Researcher: The target is a DUF4468 domain-containing protein from Spirosoma.

Target sequence: MNRFLLLFLCIVLSQNVNAQWRLIYQSKDILAEEADTTNKITSIQSRGALSKYLVVHSGSQQKTLVPKKAIWGYIDGNNRLWRSYNKEFYQVINYNGGWVEYGITRLVPGRPSQSFNLQLFSRTLDSRVYSNWMKAMGDLSQNYIVR

Starting minibinder sequence: MKEIKKALDAIEEMEEDDEDPLGGAIEAFSEIFLLQTLAYHKYLKDQGKSDEQVEKDVKEAQIGMFEEFKEDFEIFLEEEQ

Predicted starting complex, target first:
Amino acid sequence: MNRFLLLFLCIVLSQNVNAQWRLIYQSKDILAEEADTTNKITSIQSRGALSKYLVVHSGSQQKTLVPKKAIWGYIDGNNRLWRSYNKEFYQVINYNGGWVEYGITRLVPGRPSQSFNLQLFSRTLDSRVYSNWMKAMGDLSQNYIVR
Amino acid sequence: MKEIKKALDAIEEMEEDDEDPLGGAIEAFSEIFLLQTLAYHKYLKDQGKSDEQVEKDVKEAQIGMFEEFKEDFEIFLEEEQ
């Protein structure tokens, strides 16, 4: 009895960690509850810095090219929030404290066995991204980044 | 009013890419290269590495970023044919 219950709970808990992939068209849409869509996204792939497009897979074998400039970012299958910035994607860690923090573990370029924690900042969800918090906060005088 | 400005900004960005797609790609890479170089430099300093080791590791990562860019650029050239 208790062993089956414990095993069942582990299975249920593992099933509850997956989230629905979702495109975010504007930063204001991050908290919007999405109504059921008929065309569920199964994955999103970036094609690198020279591509204008994201590859969005949905349903069985449907593939759509979405312009990166048409979206703010996306939510992935693990409920991580990703911002599109200069054709690259950065994970948002926190945006509730008066600034935005980005953090991602990524492979060190040229050293595929090593990783590091990228840490970036912006004043708002729509402002320029910096590697230095003080520069991000000081960008008040410039108001926005032209893309 | 905001919707109009957003639409105008999107049109302007699309026109820039269409006029000079190579220049647009180089500009995007340059900002990514700088941003990630500075972030990696800070990460290494925060790990307590000496200035000499930080300089060496950052240079190696920069070479790796150029190799990544080279791969993307080769795909870009094939797609433009």

Modeller: All structures and binding outcomes here are computed predictions, with nothing measured experimentally.

Researcher: The first design changes binder Leu38 to Pro, Ala61 to Val and Phe69 to Lys. What happens?

Modeller: Phe69 rests against target Leu50, while Leu38 grazes target Ser131, and Ala61 target Val108 and Pro109. Predicted binding is far weaker, so the start remains the running best. No reliable pose emerges. Proline may disrupt helix 2, and lysine is a poor partner for leucine, but the effects cannot be separated.

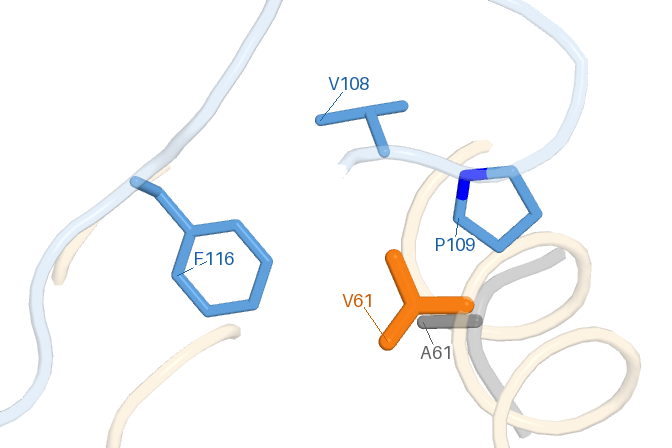
Binder Ala61 to Val, with the old side chain gray, the new one orange, and target Val108, Pro109 and Phe116 blue. In every panel, a dashed line is a polar contact in that particular model; some don't hold up in repeat predictions, and the text doesn't count them.

Researcher: What about binder Ala39 to Ser with Glu79 to Lys?

Modeller: Ala39 lightly contacts target Leu118, Gln119, Leu120 and Ser131, and Glu79 forms a salt bridge with target Arg47. Predicted affinity falls sharply. The binder cannot be placed with confidence, perhaps because lysine repels that arginine or serine suits the leucines poorly.

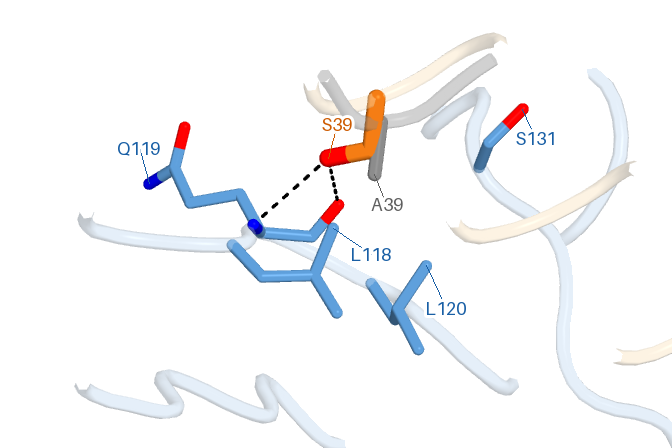
Binder Ala39 to Ser, beside target Leu118, Gln119, Leu120 and Ser131.

Researcher: And binder Tyr40 to Phe?

Modeller: This helix 2 tyrosine lies against target Val108 and Phe116. Predicted binding is about the same, and the start stays. Phenylalanine keeps the Phe116 contact, though not Val108, suggesting that the hydroxyl adds little.

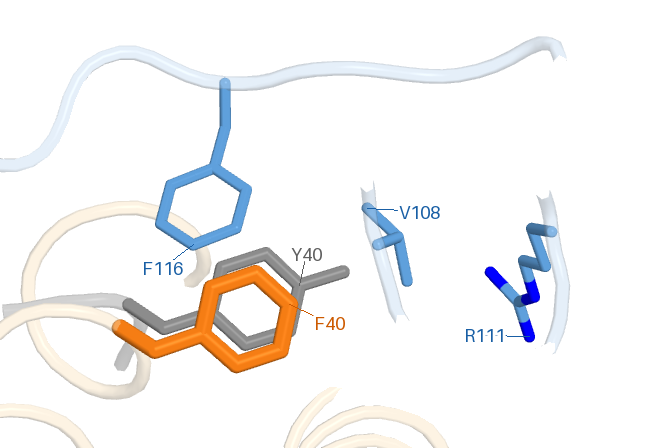
Binder Tyr40 to Phe, with target Val108, Arg111 and Phe116.

Researcher: How do binder Glu31 to Arg and Asp72 to Ser fare?

Modeller: Glu31, in helix 2, touches target Asn86 and pairs with target Arg128. Asp72, in helix 3, touches target Leu50. Predicted binding is far stronger, making this the running best.

Arg31 still meets Asn86, while Ser72 adds hydrogen bonds to the backbone of target Ala49 and Leu50. The pose shifts, bringing binder Asp9 to target Lys135 and the backbone of binder Glu12 to target Arg128. The gain may come from the serine's bonds or from helix 1 engaging this surface; this design isolates neither mutation.

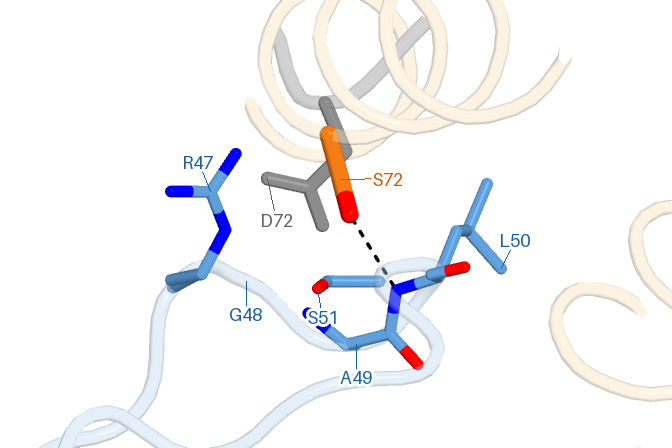
Binder Asp72 to Ser, beside the target loop from Arg47 to Ser51.

Researcher: With those carried forward, what does binder Glu12 to His do?

Modeller: From helix 1, Glu12 lies against target Tyr130, hydrogen bonds to the backbone and side chain of target Ser131, and forms a salt bridge with target Lys135. Predicted affinity is much lower. Histidine instead contacts target Tyr85 and Val129, probably because a mostly neutral ring cannot replace the carboxylate in that network.

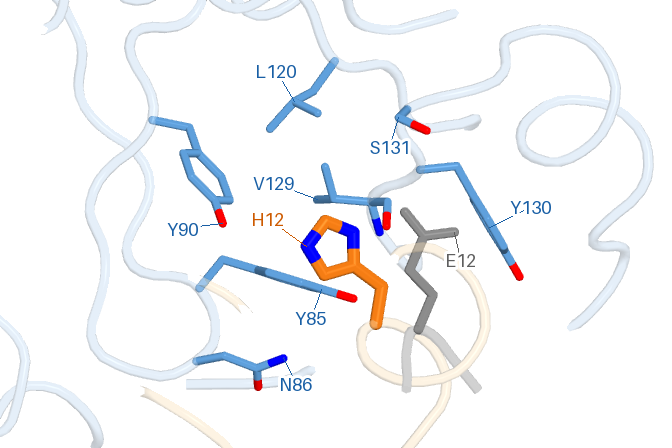
Binder Glu12 to His, with target Tyr85, Val129, Tyr130 and Ser131.

Researcher: What about binder Glu16 to Asp, Asp18 to Leu and Ala25 to Val?

Modeller: Both acids sit in a loop and pair with target Lys69, while Ala25 brushes target Leu50. Predicted binding is weaker. Asp16 turns to target Tyr85 and Ile145, Leu18 finds no lasting partner, and Val25 meets Leu50. Losing both original salt bridges may outweigh the added packing, even though binder Asp17 picks up Lys69.

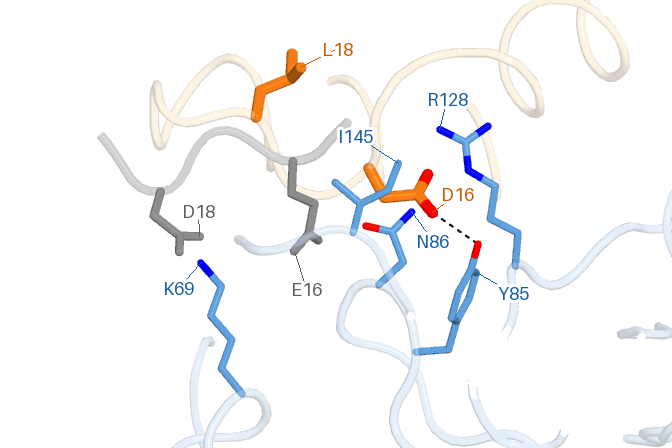
Binder Glu16 to Asp and Asp18 to Leu, with target Lys69, Tyr85 and Ile145.

Researcher: And binder Glu12 to Thr with Met65 to Val?

Modeller: Glu12 holds target Tyr130, Ser131 and Lys135, whereas Met65, in helix 3, only skims target Pro109. This design has far lower predicted affinity. Val65 skims Pro109 too, but Thr12 moves to target Tyr85 and Val129. Losing the long, charged side chain is the likelier cause.

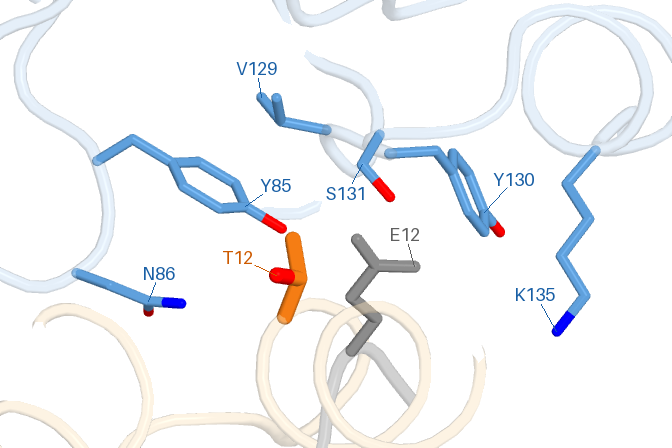
Binder Glu12 to Thr, with target Tyr85, Val129, Ser131 and Lys135.

Researcher: What does binder Gln36 to Asp give?

Modeller: Gln36, in helix 2, lies against target Arg106 and hydrogen bonds to it. Predicted affinity is higher, and this becomes the running best. Aspartate forms a salt bridge with Arg106 and also touches target Phe116. Offering the arginine an opposite charge in place of a neutral amide plausibly explains the gain.

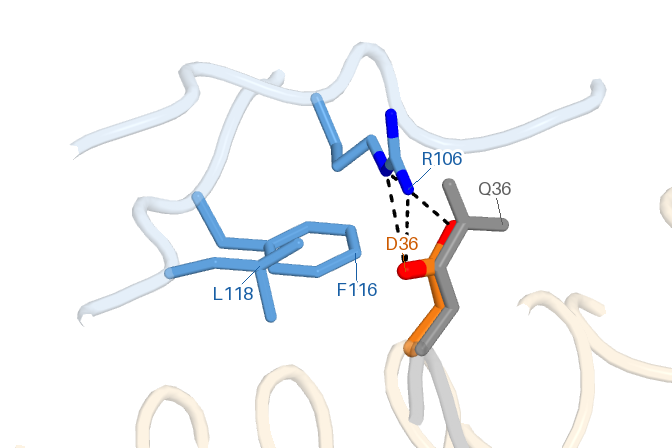
Binder Gln36 to Asp, with target Arg106, Phe116 and Leu118.

Researcher: Keeping Asp36, how about binder Gly24 to Gln and Arg31 to Asn?

Modeller: Gly24 grazes target Lys87, and Arg31 now rests on target Tyr85. Predicted binding becomes much weaker. Gln24 only brushes target Lys69 and Lys87, and Asn31 meets target Asn86. The binder shifts, and its Asp9 loses target Lys135, so either mutation may undo the favorable placement of helix 1.

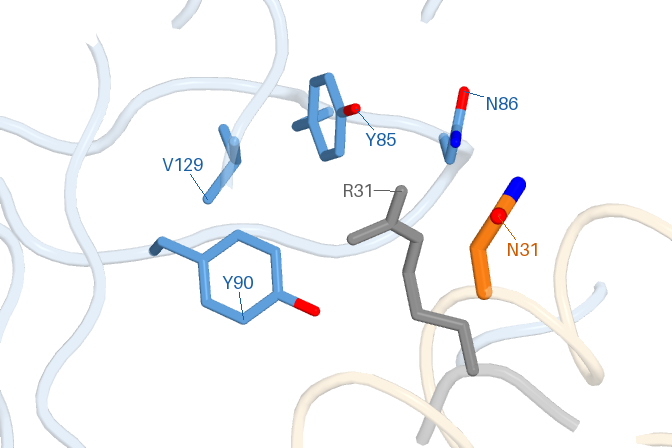
Binder Arg31 to Asn, with target Tyr85, Asn86, Tyr90 and Val129.

Researcher: What if binder Ala28 to Ile accompanies Ser72 to Asp?

Modeller: Ala28, in helix 2, sits at the edge of target Leu50, Asn86 and Lys87, and Ser72 bonds to the target backbone at Ala49 and Leu50. Predicted affinity hardly changes, so neither mutation is kept. Ile28 fits against Leu50 and Lys87, while Asp72 touches Leu50 without the hydrogen bonds. The effects could cancel, or both could be small.

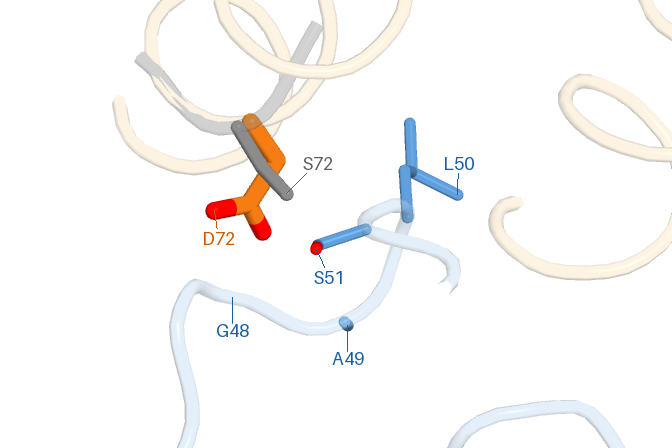
Binder Ser72 to Asp, beside target Gly48, Ala49, Leu50 and Ser51.

Researcher: And binder Ala28 to Ile alone?

Modeller: The alanine again has only light contact with target Leu50, Asn86 and Lys87. Predicted binding stays about level, and the running best stands. Isoleucine packs more closely against Leu50 and Lys87 without evident benefit. That suggests serine at binder position 72 matters little here, and points to Arg31 as the likelier source of their earlier joint gain.

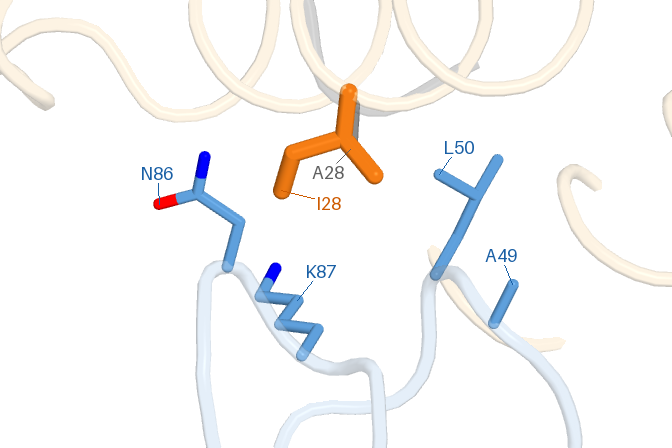
Binder Ala28 to Ile, with target Ala49, Leu50, Asn86 and Lys87.

Researcher: How does binder Tyr40 to Phe do on this running best?

Modeller: Tyr40 still lies against target Val108 and Phe116. Predicted affinity is essentially unchanged, and tyrosine stays. Phenylalanine preserves both contacts, so the ring appears to do the work.

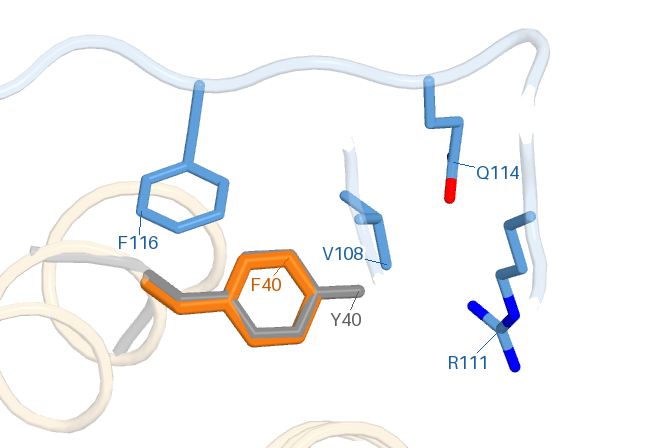
Binder Tyr40 to Phe, with target Val108, Arg111, Gln114 and Phe116.

Researcher: What about binder Leu8 to Ile and Glu12 to Phe?

Modeller: Leu8, in helix 1, just reaches target Ser131, which Glu12 engages along with target Tyr130 and Lys135. The prediction is for far weaker binding. Ile8 keeps its marginal contact, while Phe12 settles among target Tyr85, Tyr90, Leu120 and Val129. Hydrophobic packing apparently cannot repay the loss of glutamate's polar bonds.

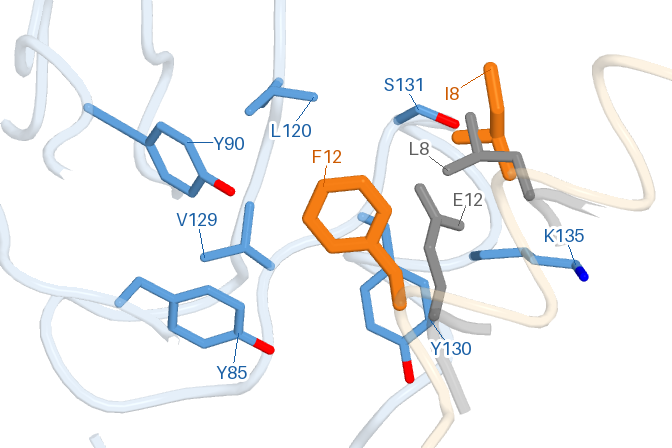
Binder Glu12 to Phe and Leu8 to Ile, with target Tyr85, Tyr90, Leu120, Val129 and Ser131.

Researcher: And binder Leu8 to Asn, Ala25 to Leu and Phe29 to Ile?

Modeller: Leu8 grazes target Ser131, and the other two, in helix 2, graze target Leu50. Predicted affinity drops steeply. There is no dependable pose, and such light contacts do not explain the loss. The binder's own helix packing may be disturbed.

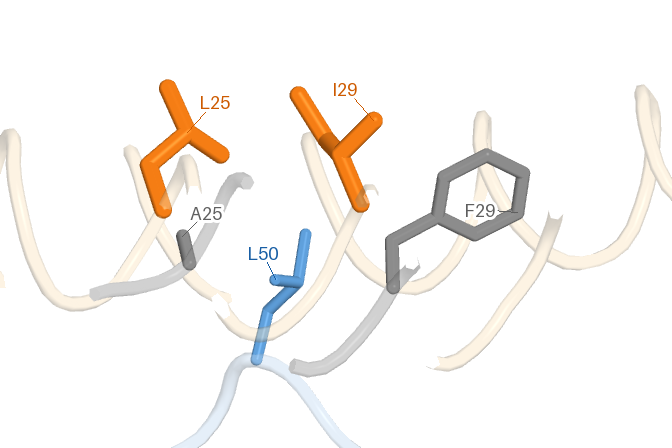
Binder Ala25 to Leu and Phe29 to Ile, beside target Leu50.

Researcher: What comes of binder Glu12 to Asn, Asp18 to Trp and Tyr40 to Met?

Modeller: On the target, Glu12 bonds to Ser131 and Lys135, Asp18 pairs with Lys69, and Tyr40 covers Val108 and Phe116. Binding is predicted to be far weaker. In a shifted pose, Asn12 goes to target Tyr85 and Val129, Trp18 has no stable contact, and Met40 keeps only Val108. Each could contribute, though the result matches the other designs that remove Glu12.

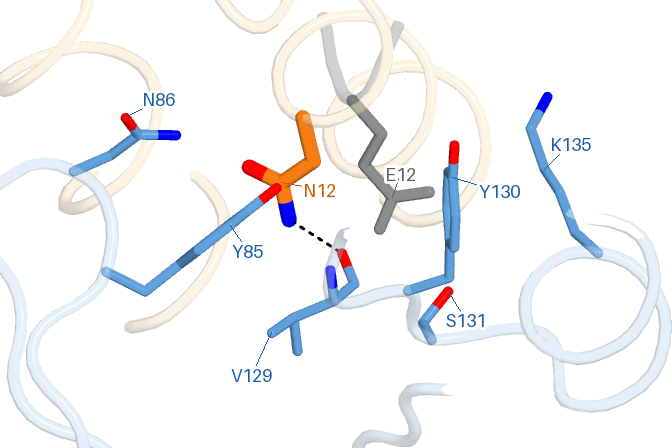
Binder Glu12 to Asn, with target Tyr85, Val129, Ser131 and Lys135.

Researcher: How about binder Glu27 to Phe, Ala28 to Ile and Tyr43 to His?

Modeller: All lie in helix 2. Glu27 has no consistent target partner, Ala28 skims target Leu50, Asn86 and Lys87, and Tyr43 rests on target Phe116. Predicted binding is stronger, and this becomes the running best.

Phe27 lies against Asn86, Ile28 packs with all three of the alanine's neighbors, and His43 keeps Phe116 while hydrogen bonding to the backbone of target Ser115. Since Ile28 alone makes little difference, the gain probably involves the new ring contact, the histidine's bond, or the combination.

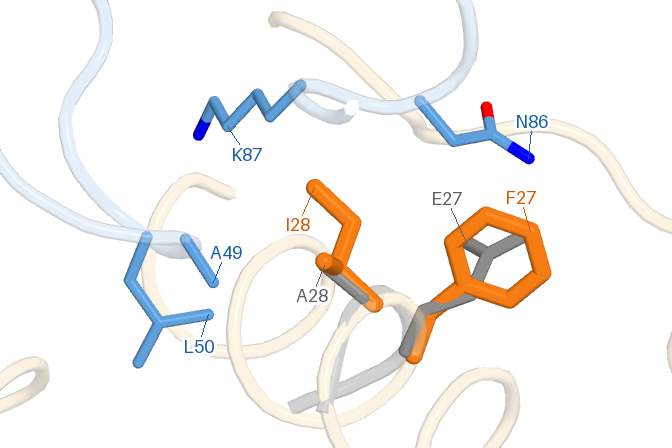
Binder Ala28 to Ile and Glu27 to Phe, with target Ala49, Leu50, Asn86 and Lys87.

Researcher: Which design is best overall?

Modeller: That one, with far stronger predicted binding than the start and a confidently modelled interface. It carries Glu27 to Phe, Ala28 to Ile, Glu31 to Arg, Gln36 to Asp, Tyr43 to His and Asp72 to Ser.

Final sequence: MKEIKKALDAIEEMEEDDEDPLGGAIFIFSRIFLLDTLAYHKHLKDQGKSDEQVEKDVKEAQIGMFEEFKESFEIFLEEEQ

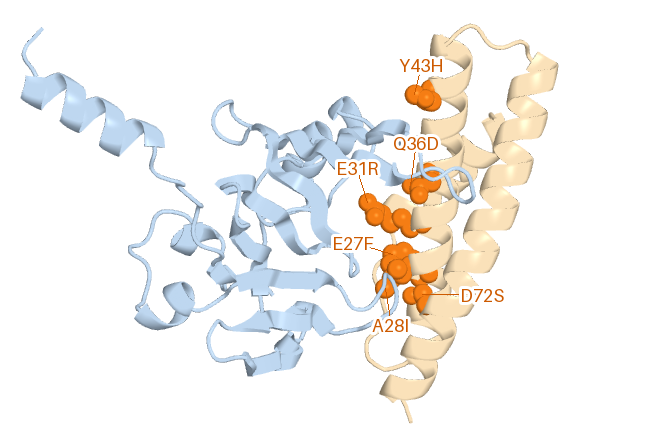
The whole final complex, with the target pale blue, the binder pale orange and side chains that differ from the start as orange spheres.

Researcher: What does this target want from a binder?

Modeller: The predictions favor acids facing its lysines and arginines. The clearest cases are binder Glu12, at target Ser131 and Lys135, and binder Asp36, at target Arg106, the only gain isolated to one mutation. Binder Glu16 and Asp18 at target Lys69, and binder Glu79 at target Arg47, fit the pattern, though they change only in company. The favored exception is binder Arg31, which in the final model rests on target Tyr85, pairs with target Glu88 and hydrogen bonds to target Tyr90.

The favored design also covers target Leu50 with hydrophobic side chains, including binder Phe69 and Phe73, and offers target Phe116 an aromatic ring at binder position 40, where Tyr and Phe do about equally well. Binder Phe27, Ile28 and His43 are favored as a set, while position 72 appears to tolerate Ser or Asp.

The predictions argue against trading the binder's paired acids for neutral, bulky or positive residues, even where that adds packing. More tentatively, since the mutations come in groups, they disfavor proline within helix 2, lysine at binder position 69, and reshaping binder positions 8, 25 and 29 together, however little those touch the target.